# Fitting a nanobody to a helical surface of valine–tRNA ligase

A helical surface that mixes nonpolar and charged side chains poses a chemical problem: a binder must cover the nonpolar groups while leaving the charged ones access to water or to a polar partner. The target here, from a rosid valine–tRNA ligase, presents such a surface. All structures and outcomes below are predictions from a structural model, plausible but untested by experiment.

Target sequence: MVDVSAEVQRLSKRLSKMQKEYDGFIAQLSSPNFVEKAPEDVVRGVREKAAEAEEKITLTKNRLEFLKSNVLVSK

Starting nanobody: QVQLQESGGGLVQAGGSLRLSCAASGGTSSLNNMGWFRQAPGKEREFVAASSRILDSTYYADSVRGRFTISRDNAKNTVYLEMNSLKPEDTAVYYCAANIGTLARFVDPEGADFWGQGTQVTVSS

Predicted complex (target, then binder):
């Protein structure tokens, strides 16, 4: 049996790190000065990284919810 | 199919407050991000605030952080923008917007899938 508590703690730490990085990308993308003045390929790169990070955050949140919910429900 | 309907705009003195509302109807179960953009005369439409359902978080442009608060009632498919400490530079047409994709795309006007008609906010000195 997988140690659900240890897995939840590990995923929560990973999630926190991903969210911190993600907030930086969003700050750049929501700034008109960055979006309008930076080279197009730099802006595109940040958009791609932000989208990837958001998808990873979503998957990690879904995994955490599954682990917490199924432990409580599956009894 | 998704329709966004704004309300609450108007004329207010500097330092005042306004509350904008945006109700979504039609096909709304897939909407992830809802929020607000604004466009002042002669300027590009710019991001103001967003509420992300999937991220369960709110995001603000630096120019409004601390003065504006976005909230979302998912049961009513409605977002609100509480605007406090208004300044003349907040004068703009405010647009409700929504998308089904990522927040990263939403903070760019080209990444919104749906738009409201806009509501005028005028802040007098």
């Amino acid at each position: 049996m997988v140690d659900v508590s240890a897995e939840v703690q590990r995923l929560s730490k990973r999630l926190s790190k991903m969210q911190k990085e993600y907030d930086g990308f969003i700050a750049q993308l929501s700034s008109p000065n960055f979006v309008e003045k930076a080279p197009e390929d730099v802006v595109r790169g940040v958009r791609e990284k932000a989208a990837e990070a958001e998808e990873k955050i979503t998957l990690t949140k879904n995994r955490l919810e599954f682990l917490k919910s199924n432990v409580l429900v599956s009894k | 199919q998704v329709q966004l309907q704004e309300s609450g705009g108007g004329l207010v003195q500097a330092g005042g407050s306004l509350r904008l509302s945006c109700a979504a109807s039609g096909g709304t179960s897939s909407l992830n991000n809802m929020g607000w953009f604004r466009q002042a005369p002669g300027k590009e439409r710019e991001f103001v605030a967003a509420s992300s359902r999937i991220l369960d978080s709110t995001y603000y442009a630096d120019s409004v952080r601390g003065r504006f608060t976005i909230s979302r009632d998912n049961a009513k498919n409605t977002v609100y923008l509480e605007m406090n400490s208004l300044k003349p530079e907040d004068t703009a047409v405010y647009y409700c917007a929504a998308n089904i994709g990522t927040l990263a795309r939403f903070v760019d006007p080209e990444g919104a899938d749906f738009w409201g008609q806009g509501t005028q906010v005028t802040v007098s000195s």

Residues are numbered sequentially along each chain, without an antibody numbering scheme.

The nanobody meets the target mainly through two loops, CDR2 and CDR3. CDR2 lies against target Tyr22 and the stretch from Glu54 to Lys61, while CDR3 spans target residues from Tyr22 to Ser30 and from Arg47 to Glu54. Each round makes one mutation in the working design, the best nanobody so far, and is judged against it.

## The flanks of the site

In round 1, Asp56His leaves predicted affinity about the same. Either residue at this CDR2 position only grazes target Lys61, so removing the negative charge brings no new interaction. Asp56 stays.

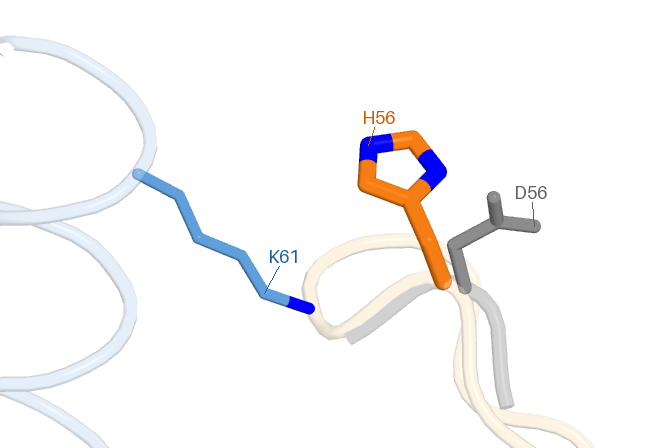
Asp56His beside target Lys61, with the old side chain in gray, the new one in orange and the target in blue. Each close-up shows one of several predicted models, with close polar atoms joined by dashes; the discussion ignores those that don't recur across predictions.

Round 2 tries Val107Trp, which is computed to be strongly unfavorable and is discarded. The CDR3 valine rests against target Leu29 and Ser30, whereas the tryptophan variant has no reliably modelled binding position. The large indole ring is probably hard to accommodate.

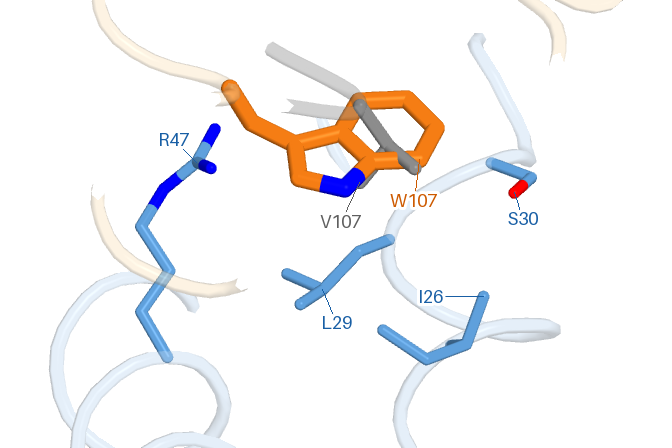
Val107Trp with target Ile26, Leu29, Ser30 and Arg47.

With Asp56Arg in round 3, predicted affinity increases. Where aspartate only brushes target Lys61, arginine forms a hydrogen bond to target Asn62 and a salt bridge with target Glu65. Its length and positive charge likely supply what the shorter, mostly neutral histidine cannot. Arg56 joins the working design.

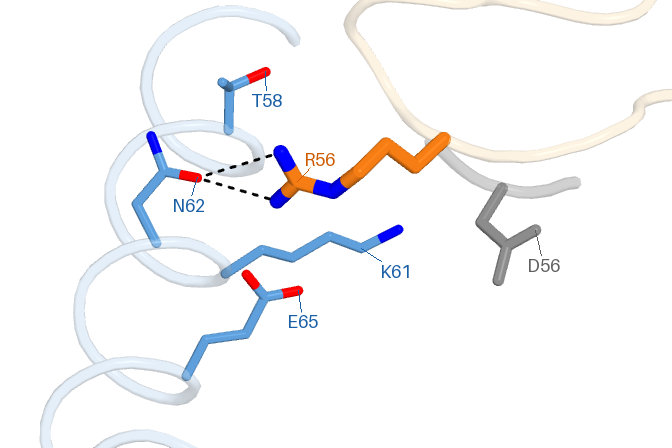
Asp56Arg with target Thr58, Lys61, Asn62 and Glu65.

Round 4 introduces Ile54Ser, which is computed to be favorable and is carried forward. Isoleucine by now makes only slight contact with target Thr58, and serine lightly touches target Glu54 and Thr58. Nanobody Ser57 also loses its hydrogen bond to target Lys61. These contacts do not explain the gain, though a polar residue may suit so loosely packed a position.

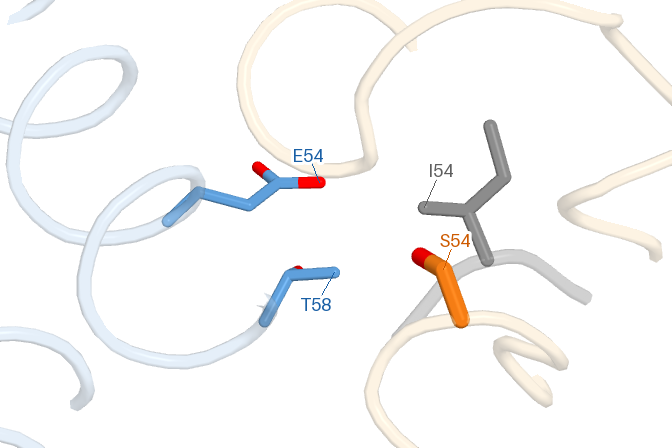
Ile54Ser with target Glu54 and Thr58.

## Around target Tyr22 and Glu54

In round 5, Leu55Arg makes the nanobody far less likely to bind, by the model. This CDR2 leucine fits against target Tyr22, Glu54 and Ile57, and its backbone hydrogen-bonds to target Lys61. Arginine yields no dependable complex, plausibly because it brings a charge against the nonpolar faces of tyrosine and isoleucine. Leu55 is retained.

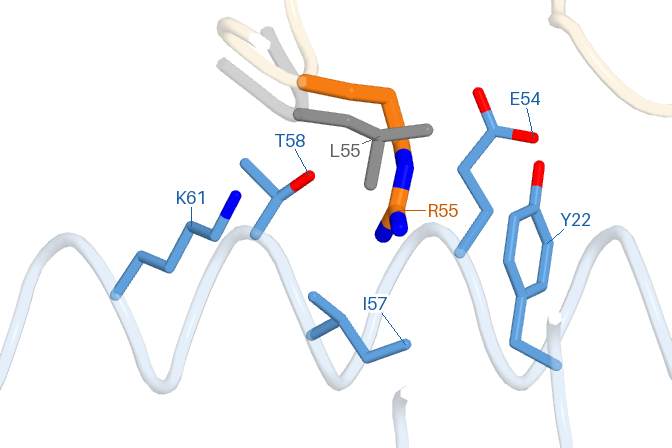
Leu55Arg with target Tyr22, Glu54, Ile57 and Lys61.

Thr102Ser, in round 6, is computed to be neutral, so Thr102 stays. Removing a methyl group reduces this CDR3 residue's packing against target Glu54 to a glancing contact. That packing apparently contributes little.

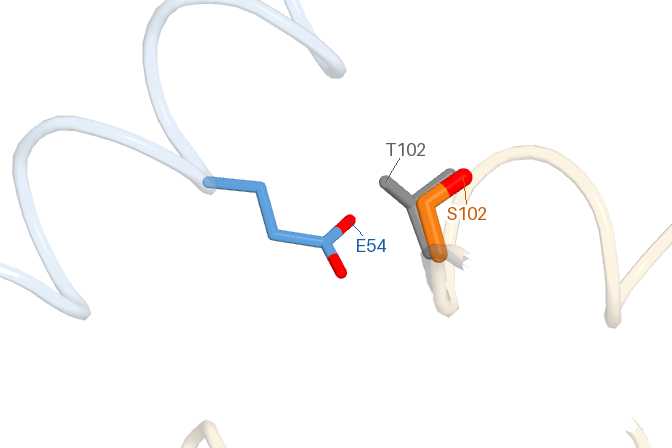
Thr102Ser beside target Glu54.

Round 7 tests Leu55Asp, and predicted affinity decreases sharply. The model can no longer place the nanobody with confidence, and the mutation is dropped. Aspartate is a short, charged substitute for leucine against target Tyr22 and Ile57. Since both charges fare badly, lost hydrophobic packing is the likely common cause.

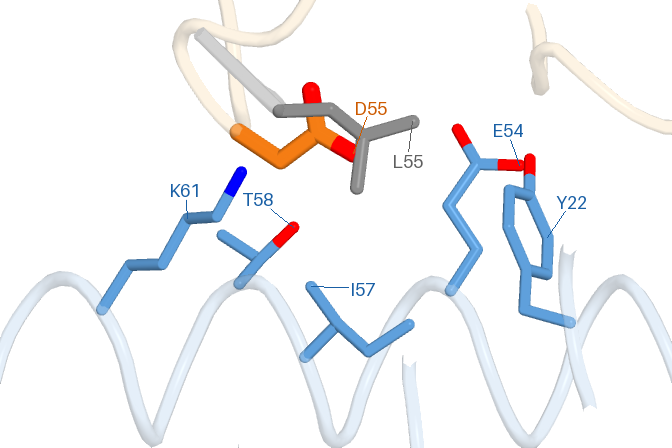
Leu55Asp with target Tyr22, Glu54, Ile57 and Lys61.

In round 8, Ala104Val makes binding more likely, by the model. Alanine touches target Ala50 and makes a backbone hydrogen bond to target Glu54. Valine preserves both contacts and also packs against that glutamate, suggesting that its two extra carbons fill spare room between CDR3 and the helix. The working design now carries Ser54, Arg56 and Val104.

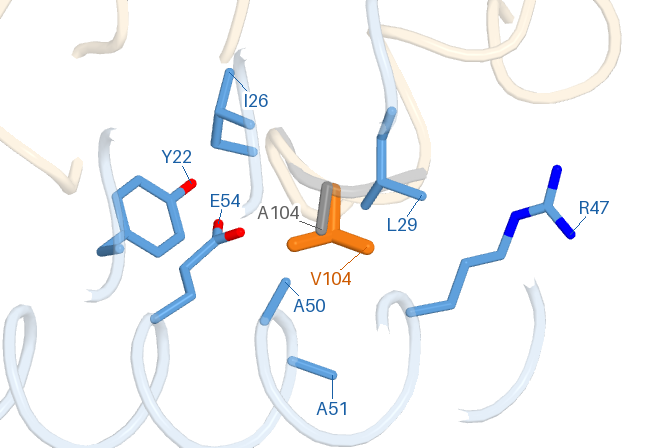
Ala104Val with target residues including Ile26, Ala50, Ala51 and Glu54.

## CDR3 along the Tyr22 to Ser30 stretch

Val107Tyr, in round 9, is computed to be unfavorable and is set aside. Valine at this stage contacts target Leu29. Tyrosine reaches target Ile26 and Ser30 as well, and adds a hydrogen bond to target Arg47 involving backbone atoms.

Its neighbors change too. Nanobody Phe47 loses target Ser30, nanobody Leu103 loses target Tyr22, and nanobody Val104 trades its packing against target Glu54 for Ile26 and Ala51. Together with the tryptophan result, this suggests that a large ring here disturbs the surrounding fit, even when it gains contacts of its own.

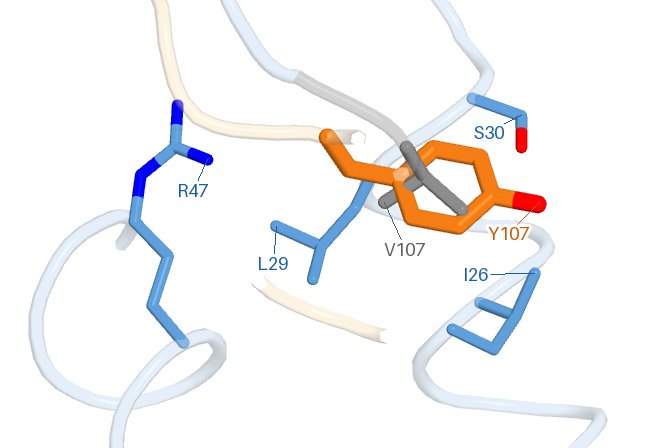
Val107Tyr with target Ile26, Leu29, Ser30 and Arg47.

Round 10 brings Leu103Lys and a large decrease in predicted affinity. Leucine lies against target Tyr22 while its backbone hydrogen-bonds to target Glu54. With lysine, no trustworthy arrangement emerges, perhaps because its charged tip would have to shed water to occupy the same space. Leu103 stays.

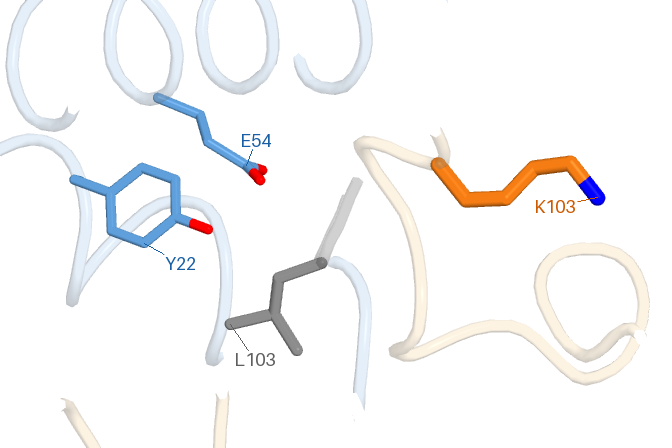
Leu103Lys laid onto the working design's pose, with target Tyr22 and Glu54.

## The CDR2 side of the interface

In round 11, Ser54Asp produces no appreciable change in predicted affinity, and Ser54 is kept. Both residues merely skim target Thr58. Their similar performance fits the idea that this position accepts small polar side chains without needing a specific partner.

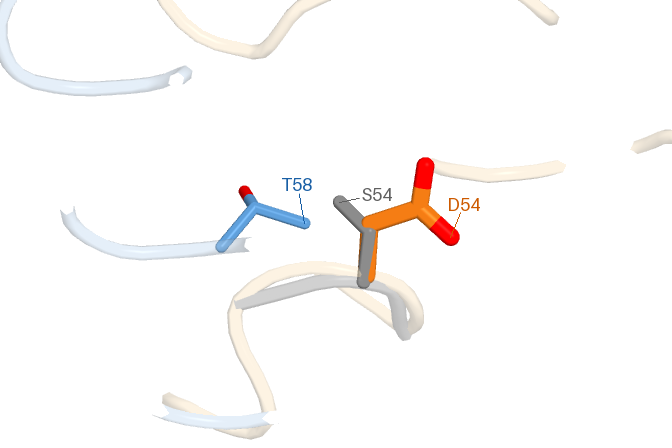
Ser54Asp beside target Thr58.

Round 12 tries Leu55Glu, which is computed to be highly unfavorable and is rejected. Leucine's fit against target Tyr22, Glu54 and Ile57 gives way to a complex too uncertain to interpret. Glutamate's extra length over aspartate offers no rescue, again pointing to a need for nonpolar surface.

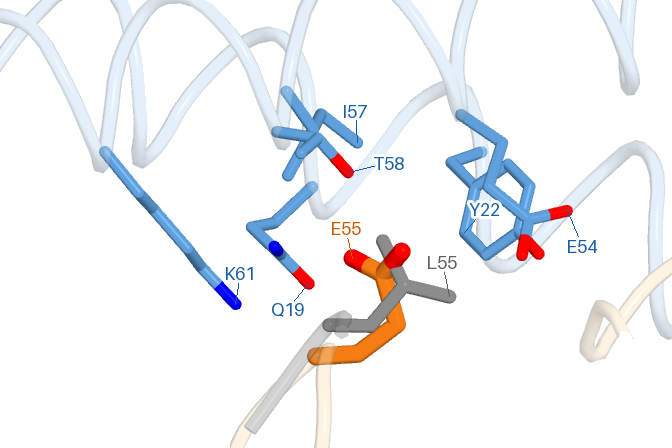
Leu55Glu with target Gln19, Tyr22, Glu54, Ile57 and Lys61.

With Tyr59Thr in round 13, the nanobody is about as likely to bind, by the model. Tyrosine hydrogen-bonds to target Gln19 and leans on target Tyr22. Threonine gives up both and just reaches target Ile26, while nanobody Val107 regains target Ser30. Either the lost contacts matter little or the regained one compensates. Tyr59 remains.

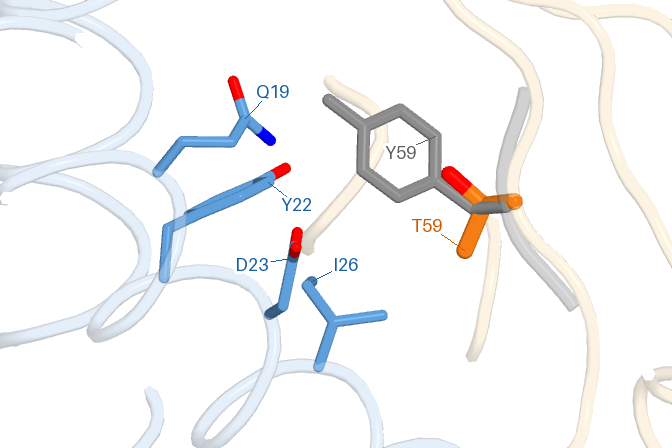
Tyr59Thr with target Gln19, Tyr22, Asp23 and Ile26.

## Where the two loops meet

Leu103Arg, in round 14, sharply decreases predicted affinity and is not adopted. In place of leucine's contacts with target Tyr22 and Glu54, the model finds no convincing binding mode. As with lysine, the nearby glutamate seems insufficient to offset putting a positive charge at a nonpolar contact.

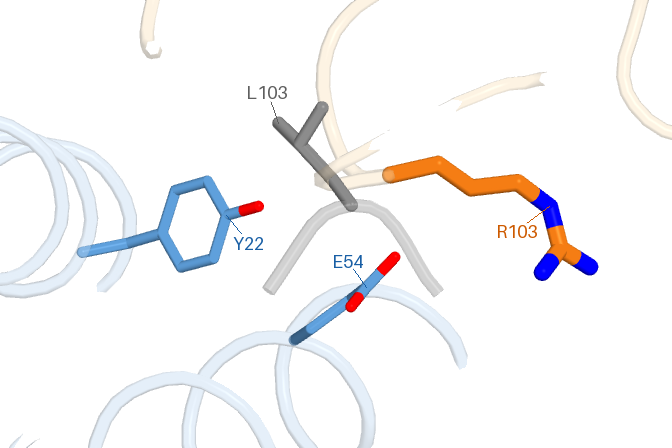
Leu103Arg with target Tyr22 and Glu54.

In round 15, Val104Phe is computed to be roughly neutral, so Val104 stays. Phenylalanine keeps the contact with target Ala50 and the backbone hydrogen bond to target Glu54. It exchanges packing against that glutamate for target Leu29, Arg47 and Ala51, and nanobody Val107 picks up target Ser30. The position appears to have room for a ring, but bulk beyond valine brings no further predicted benefit.

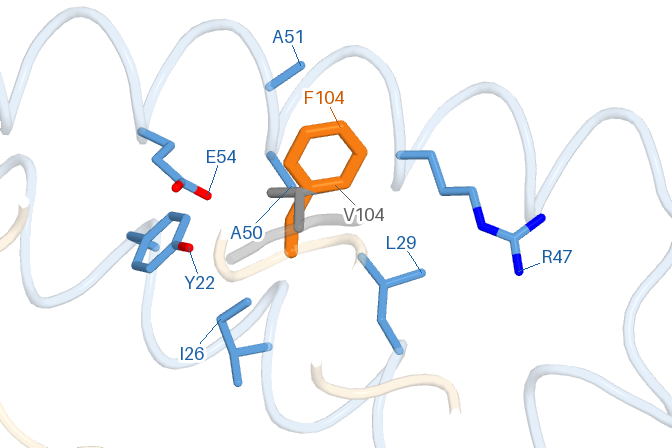
Val104Phe with target Leu29, Arg47, Ala50, Ala51 and Glu54.

Round 16 tests Tyr59Phe, and predicted affinity is essentially unchanged. The ring still meets target Tyr22, but the hydrogen bond to target Gln19 disappears with the hydroxyl. That bond seems dispensable, perhaps because water can satisfy the glutamine equally well. The working design keeps Tyr59.

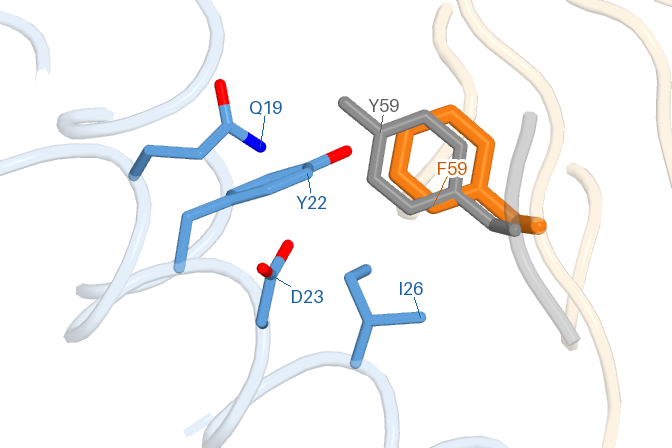
Tyr59Phe with target Gln19, Tyr22, Asp23 and Ile26.

## The interface as a whole

The best design combines Ile54Ser, Asp56Arg and Ala104Val. By the model, it is far more likely to bind than the starting nanobody, and its interface is predicted with confidence.

Final sequence: QVQLQESGGGLVQAGGSLRLSCAASGGTSSLNNMGWFRQAPGKEREFVAASSRSLRSTYYADSVRGRFTISRDNAKNTVYLEMNSLKPEDTAVYYCAANIGTLVRFVDPEGADFWGQGTQVTVSS

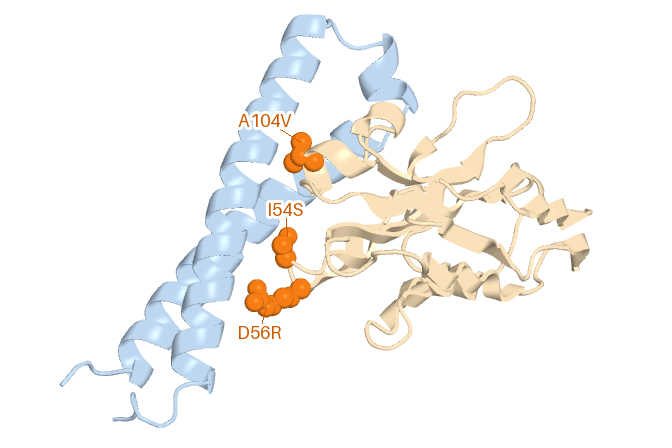
The final complex, with the target in pale blue, the nanobody in pale orange and the side chains that differ from the start as orange spheres.

The predictions favor a nonpolar center, with nanobody Leu55 and Leu103 against target Tyr22 and their backbones hydrogen-bonded to target Lys61 and Glu54, respectively. Beside them, nanobody position 104 prefers a hydrophobic residue larger than alanine, with valine sufficient, while position 107 prefers compact valine against target Leu29.

Charge is favored toward the edges, where it can reach a partner. Nanobody Arg56 pairs with target Glu65, and nanobody Asp108 pairs with target Arg47, although no mutation tests that second bridge. Nanobody position 54 does best with a small polar residue, and positions 59 and 102 tolerate the smaller replacements tried. The changes to avoid, by these predictions, are charge of either sign at position 55, positive charge at 103 and large aromatic rings at 107.